Side-chain replacements in a nanobody against ribosomal protein bS20

The surface covered by the nanobody lay on the helices of bS20, a protein of the small subunit of the bacterial ribosome. It mixed leucine, valine and alanine side chains with serines, asparagines, several basic residues and an aspartate. The structures and binding outcomes described here were all estimated by computation, and none was measured.

Target sequence: MANHKSALKRARQNEERRIRNRARKTRMKNVIRSLEEAIASNSRETALERLKMAVSVIDTTASRGVIHKNTASRKVARLSKRVNAL

Starting nanobody sequence: EVQLVESGGGVVQPGRSLRLSCAASGFLILVFSMHWVRQAPGKGLEWIGNIRSSGSTNYNPSLKSLVTISRDDSTNTLYLQMNSLRAEDTAIYYCARDSWLSGSGGYFDYWGKGTLVTVSS

Computed backbone of the complex, before any changes:
Amino acid sequence: MANHKSALKRARQNEERRIRNRARKTRMKNVIRSLEEAIASNSRETALERLKMAVSVIDTTASRGVIHKNTASRKVARLSKRVNAL
Amino acid sequence: EVQLVESGGGVVQPGRSLRLSCAASGFLILVFSMHWVRQAPGKGLEWIGNIRSSGSTNYNPSLKSLVTISRDDSTNTLYLQMNSLRAEDTAIYYCARDSWLSGSGGYFDYWGKGTLVTVSS
Repeated sequence: MANHKSALKRARQNEERRIRNRARKTRMKNVIRSLEEAIASNSRETALERLKMAVSVIDTTASRGVIHKNTASRKVARLSKRVNAL
Repeated sequence: EVQLVESGGGVVQPGRSLRLSCAASGFLILVFSMHWVRQAPGKGLEWIGNIRSSGSTNYNPSLKSLVTISRDDSTNTLYLQMNSLRAEDTAIYYCARDSWLSGSGGYFDYWGKGTLVTVSS
């Protein structure tokens, strides 16, 4: 009985973590898409604001282990280069 | 190429305030953690504080009440506000870039040449 109750608790906690990690990836994808729209419209001021948000979200996503640090670094570097060129 | 140019140093009287600037080119400062470091005559380097891409700041506890770091992303410029200056604040002040995006971190990969602040009555 105790082992069954503990297993149910762990299963719920694992599902909650999976939902949080999916939400973090979705937020990251959304802020990157928003930034890409500003880059495509050639709006440097808007792109700088959205880059600030994107860097913060990408860094947080990596710090929580949802993506690898090197993946985060490459994403930030590529986006930053495009914004700097506007 | 990547350049950092500090300015705003000079001779100031004790008790006064001073704002230093660091103009960055070749990269966007909002992407990196940017730091202020100083070196007093005959002393080693002393870390003052940083500002992260998010805008959050962290300061050397011994200086926390006297300094404020800020950033203007549109002009790509880092600032150090210093208040209630003392003779012991006489130093060369440097801005520096954290190596975050090089795939490693925890060291400064670019430095300015520094700006001299002399606090003297």

Residues were numbered sequentially along each chain, without an antibody numbering scheme. In the starting model, binder L28 in CDR1 rested on target L48, V83 and N84, and binder L30 on target L51 and K52. S53 in CDR2 met target V55. In CDR3, W100 lay against target D59, S73 and V76, while L101 touched the latter two and made a backbone hydrogen bond to S73. Framework D73 formed a salt bridge with target K52, which also lay near the like charge of framework R71. Each subsequent design was made from the best design so far and compared with it.

One would expect the first design, S33G+L101G, to bind more weakly than the starting nanobody. S33 in CDR1 had no stable contact, whereas L101 had covered target S73 and V76. The variant could not be placed reliably. Glycine removes the side chain and loosens the backbone, so either replacement could have contributed.

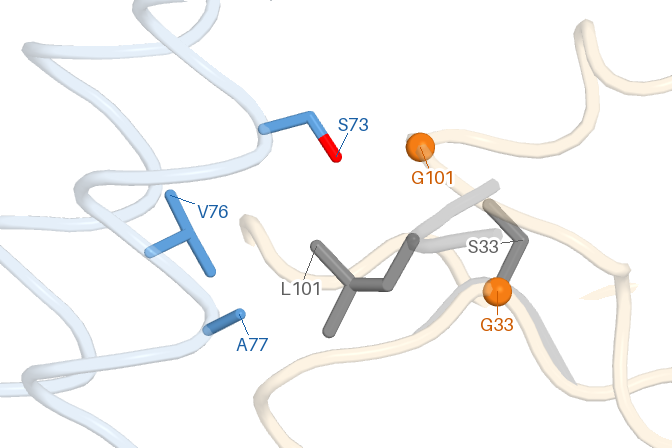
S33G+L101G laid onto the earlier pose near target S73, V76 and A77, with old side chains in gray, new ones in orange and target residues in blue. Each close-up shows one of several predicted models, with close polar atoms joined by dashes; the text follows the consensus of the predictions, so the two can differ.

Owing to I29L+Y107N, the complex was predicted to strengthen. Neither position 29 in CDR1 nor position 107 in CDR3 had a lasting contact before or after. Elsewhere, binder S102 took over from W100 against target D59, which suggested an indirect adjustment of CDR3. The two effects could not be separated, and both replacements were carried forward.

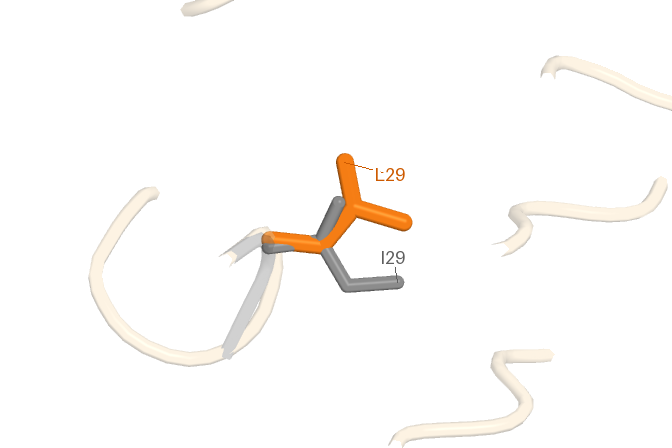
Binder I29L, with no target residue near enough to be drawn.

For S53E, predicted affinity was sharply down. The small CDR2 serine had sat against target V55, and with glutamate no dependable arrangement of the complex emerged. A longer, charged side chain probably fitted poorly beside the valine, where it would lose contact with water.

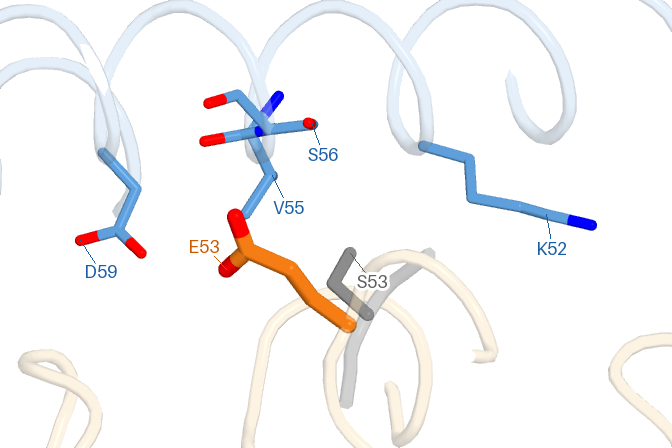
S53E laid onto the earlier pose, with target K52, V55, S56 and D59.

The L30W+S53M+S102K design would be expected to bind far more weakly. L30 had lain against target L48, L51 and K52, S53 against target V55, and S102 had hydrogen-bonded to target D59. The new contacts were uncertain. All three side chains grew, so crowding may have outweighed any attraction between the lysine and the aspartate.

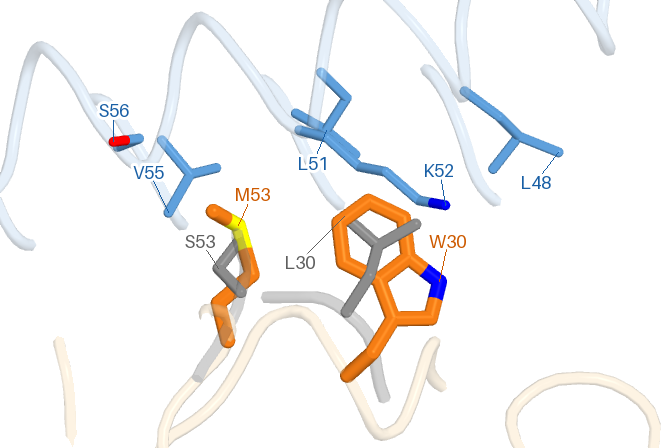
L30W+S53M beside target L48, L51, K52 and V55.

With L28N+V31S+L101T, the modelled complex weakened greatly and had no well-defined geometry. The leucines had covered target L48, V83 and N84 from CDR1 and target S73 and V76 from CDR3, while binder V31 had grazed target L51, V55, V76 and S80. Polar replacements presumably gave up much of this nonpolar contact, although their individual costs were unresolved.

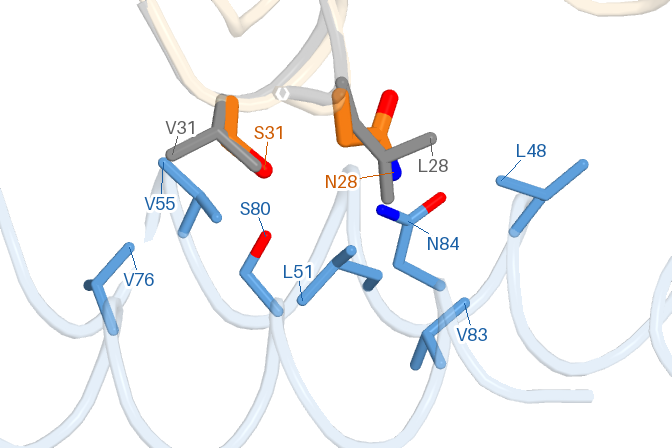
L28N+V31S laid onto the earlier pose, with target L48, L51, V55, V76 and V83.

For L28F+S102F, computed affinity was down. L28 had fitted against target L48, V83 and N84, and S102 had offered its hydroxyl to target D59. Neither ring could be positioned with confidence. Phenylalanine kept position 28 hydrophobic but changed its shape, and it could not supply the side-chain hydrogen bond at 102, so either change might have been responsible.

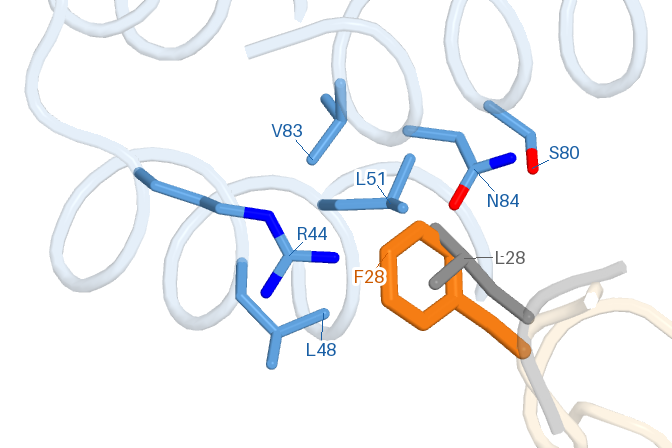
L28F among target R44, L48, V83 and N84.

One would expect L30E+V31H to bind much more weakly than the best design so far. Both original CDR1 residues had faced the nonpolar surface around target L51, the leucine closely and the valine lightly. No trustworthy pose remained. Although glutamate might have paired with target K52, a charge and a larger polar ring probably suited this patch poorly.

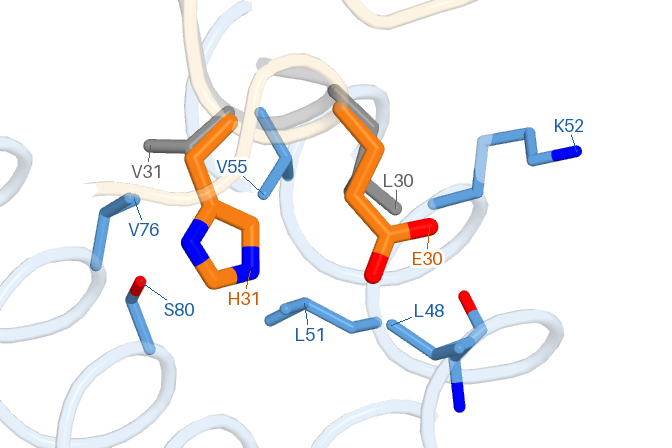
L30E+V31H laid onto the earlier pose, with target L48, L51, K52, V55 and V76.

Owing to V31A alone, the predicted complex strengthened. Like valine, alanine only brushed target L51, V55, V76 and S80. Around it, binder F32 gained contact with target A77, S99 a backbone hydrogen bond to target S73, and W100 a hydrogen bond to target N70. Binder R71 no longer lay close to target K52, although L28 lost target L48 and S102 lost its hydrogen bond to target D59. The smaller side chain may have let the loops settle differently on the helices. V31A was retained alongside I29L+Y107N.

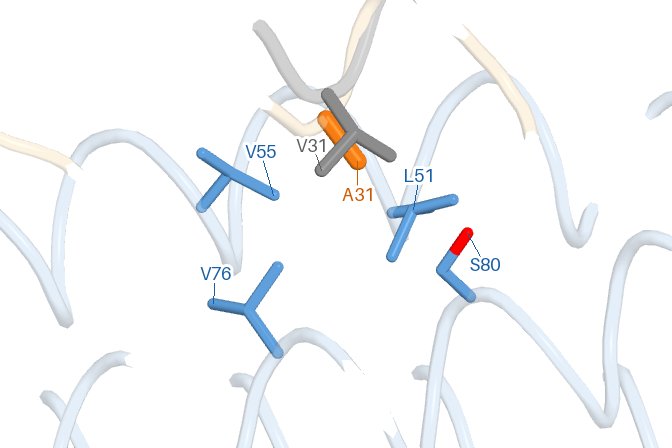
V31A facing target L51, V55, V76 and S80.

L30T+S102R registered a large fall in predicted affinity. L30 had leaned on target L51 and K52, while S102 now only skimmed target D59 and K69. The variant's placement was unreliable. Threonine may have been too short and polar to stand in for leucine, and the arginine's share of the loss was unknown.

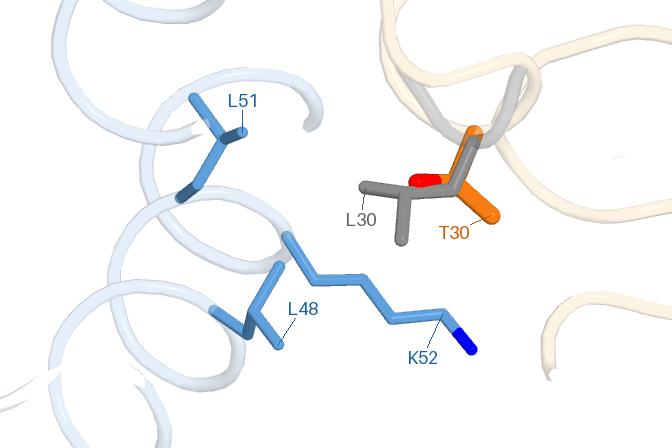
L30T laid onto the earlier pose, with target L48, L51 and K52.

The single replacement L101G would be expected to leave binding far weaker. In the best design so far, this CDR3 leucine spanned target D59, A72, S73 and V76, and without it the nanobody found no convincing position. This design isolated the importance of L101, which probably came from covering the nonpolar alanine and valine and perhaps from restraining the loop.

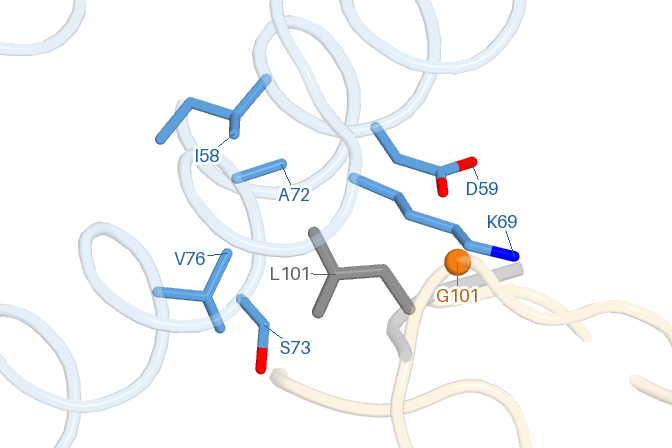
L101G opposite target I58, D59, A72, S73 and V76.

As a result of S54D+S102I, the computed complex weakened greatly. S54 in CDR2 had no persistent partner, S102 lay only lightly against target D59 and K69, and the variant's contacts could not be established. Such sparse contacts did not explain the loss, although a branched hydrocarbon may have been awkward between two charged residues.

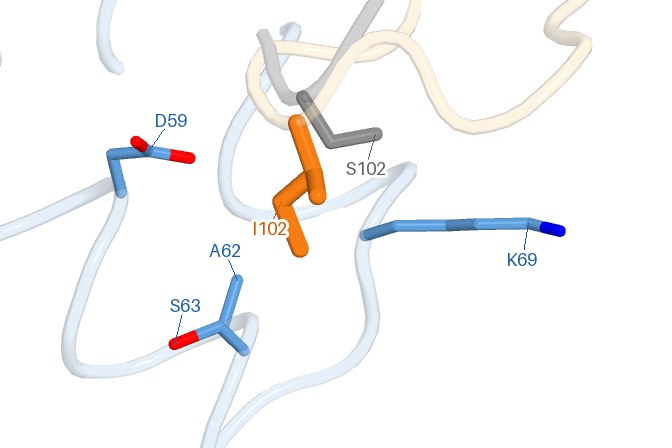
S102I near target D59, A62, S63 and K69.

For L28F+A31R, expected affinity dropped steeply, and the binding geometry became uncertain. L28 had touched target V83 and N84, and A31 had faced target L51, V55, V76 and S80. Arginine plausibly overfilled a site where alanine had outperformed valine. However, L28F had already appeared in a design predicted to bind more weakly and might have shared the blame.

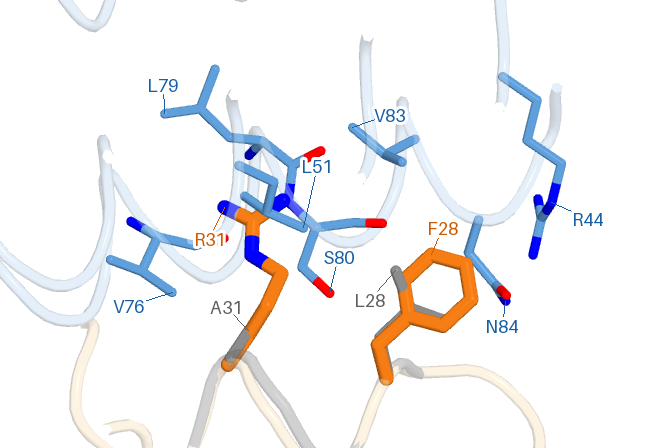
L28F+A31R laid onto the earlier pose, with target L51, V76, S80, V83 and N84.

One would expect the binder R52L variant to hold the target far more weakly. This CDR2 arginine had made no consistent contact, and the leucine variant could not be confidently positioned. The contacts offered no explanation, though the arginine may have supported the nanobody's own loop structure.

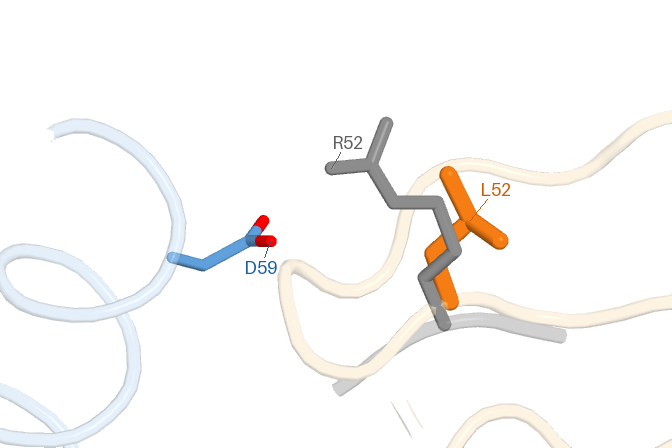
Binder R52L, with target D59.

After W100F, the complex was predicted to remain about as strong as before. Tryptophan had rested on target K69 and hydrogen-bonded to target N70, and phenylalanine lay against both. Binder L28 regained target L48, while L101 lost contact with target S73. An aromatic ring therefore seemed sufficient without the hydrogen bond, but the replacement was not carried forward.

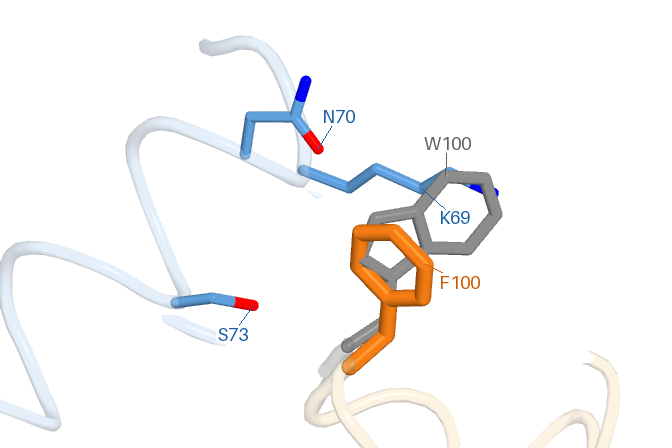
W100F beside target K69, N70 and S73.

For W100T+S102R+S104D, modelled affinity was far lower. T100 gave up the contacts with target K69 and N70 and scarcely reached target S73, while D104 lost the serine's slight contact with target K69. Binder S99 also lost its backbone hydrogen bond, and R71 again approached target K52. R102 did form a salt bridge with target D59, but this apparently could not offset the other changes, including removal of the aromatic ring.

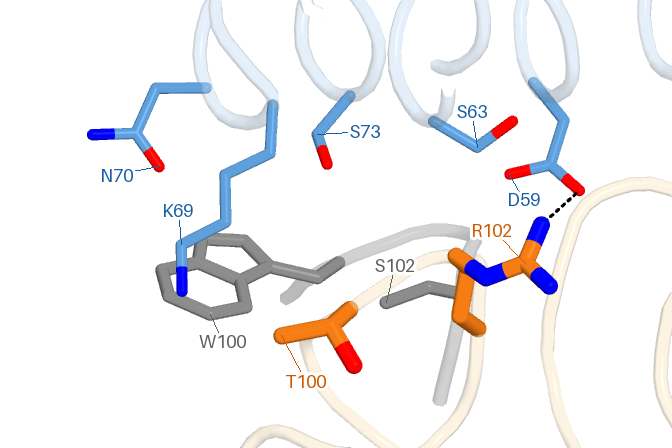
W100T+S102R with target D59, K69, N70 and S73.

The F27H+L29I+S99R design would be expected to bind more tightly. In CDR1, H27 brushed target S80 as well as the N84 that phenylalanine had grazed, and position 29 returned to isoleucine, still without a steady partner. R99 in CDR3 kept the backbone hydrogen bond to target S73. Binder W100 lost its hydrogen bond to target N70, and L101 its contact with target S73. These contacts did not account for the gain, and all three replacements were kept together.

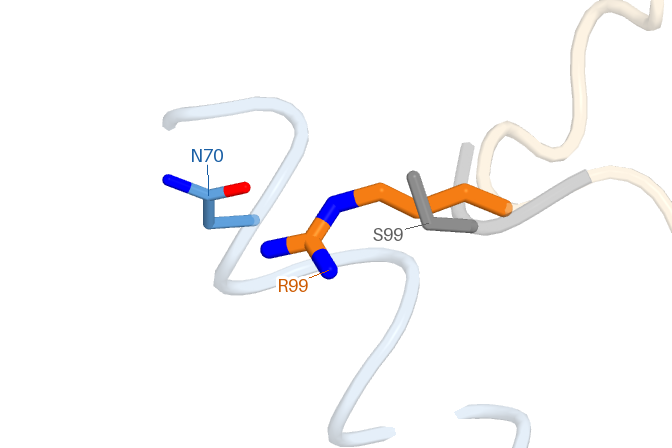
S99R near target N70.

Owing to G26Y+L30F+F32T, all in CDR1, the complex was computed to weaken greatly. Y26 grazed only target N84, where glycine had also grazed K81, and F30 added target L48 to the leucine's contacts with L51 and K52. However, T32 lost the ring's contacts with target V76, A77 and S80, and binder L28 lost a backbone hydrogen bond to target S80. These losses offered a likely explanation, though no replacement was isolated.

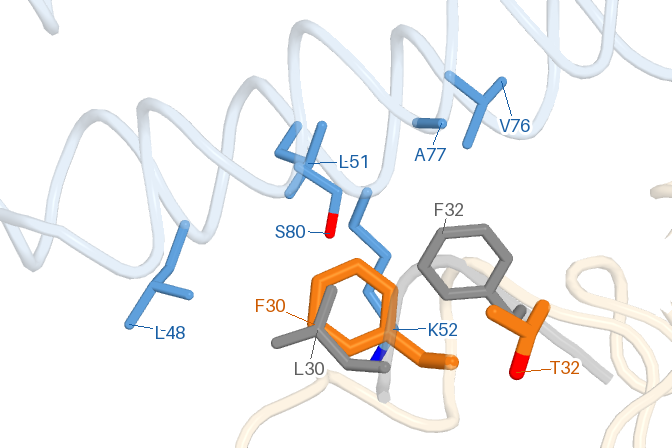
L30F+F32T with target L48, L51, K52, V76, A77 and S80.

L28E+L101R brought predicted affinity far down. L28 had covered target L48, V83 and N84, and L101 had covered target D59, A72 and V76. No reliable model showed where the new side chains went. Despite opposite charges nearby on the target, placing charged groups on both nonpolar patches was probably costly.

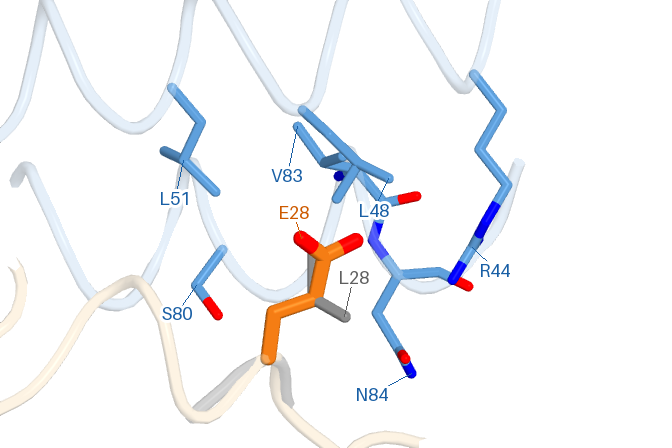
L28E laid onto the earlier pose, with target R44, L48, V83 and N84.

One would expect L30R+F32Y+L101F to bind much less tightly. L30 had met target L51 and K52, F32 target V76, A77 and S80, and L101 target D59, A72 and V76. The variant's orientation was unresolved. Arginine may have been repelled by target K52, while the added hydroxyl at 32 or the ring at 101 may have disturbed a close fit.

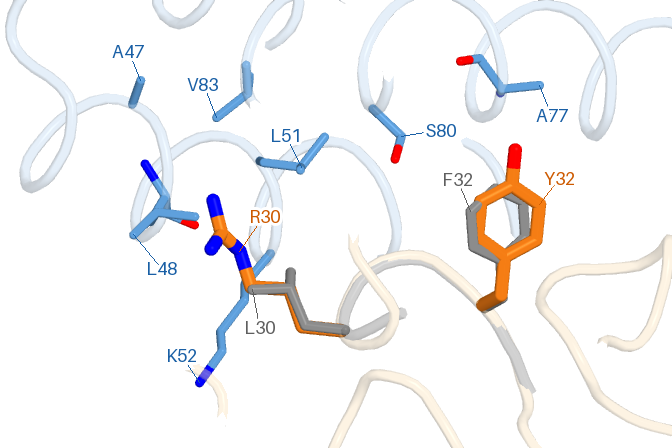
L30R+F32Y laid onto the earlier pose, with target L48, L51, K52, A77 and S80.

The best design overall carried F27H+V31A+S99R+Y107N, with position 29 back at its starting isoleucine. It was predicted to bind far better than the starting nanobody, although its interface was modelled with only moderate confidence.

Final nanobody sequence: EVQLVESGGGVVQPGRSLRLSCAASGHLILAFSMHWVRQAPGKGLEWIGNIRSSGSTNYNPSLKSLVTISRDDSTNTLYLQMNSLRAEDTAIYYCARDRWLSGSGGNFDYWGKGTLVTVSS

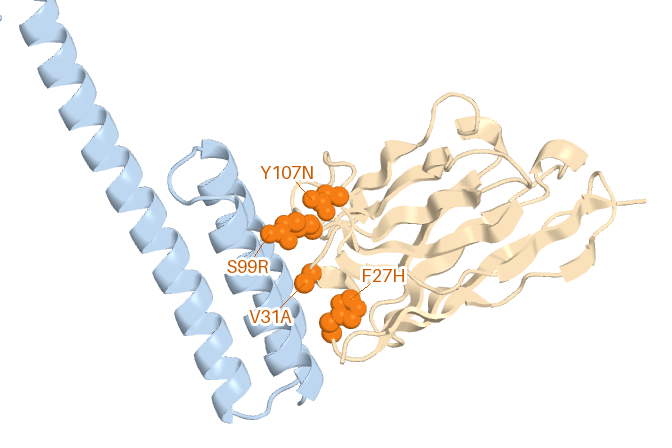
The whole final complex, with the target in pale blue, the binder in pale orange and side chains that differ from the start as orange spheres.

Taken together, the predictions favored hydrophobic contacts from CDR1 and CDR3. Binder L28 lay on target L48, V83 and N84, L30 on target L51 and K52, F32 on target V76, A77 and S80, and L101 on target D59, A72 and V76. Of these four, only L101 was tested alone. Position 31 did best with a small alanine, and position 100 accepted either tryptophan or phenylalanine against target K69 and N70. Backbone hydrogen bonds from binder L28 and R99 to target S80 and S73, respectively, and the salt bridge from framework D73 to target K52 completed the interface. H27, R99 and N107 were supported only in combination with other replacements.

The predictions disfavored glycine at binder position 101, glutamate at 53 and leucine at 52, even though R52 had no steady target contact. Designs that placed polar, charged or bulkier residues at the three interface leucines, or enlarged S102, also consistently fared worse, although each carried more than one replacement. The favored binder thus kept its leucines and aromatic rings against the helices, with small side chains at positions 31, 53 and 102.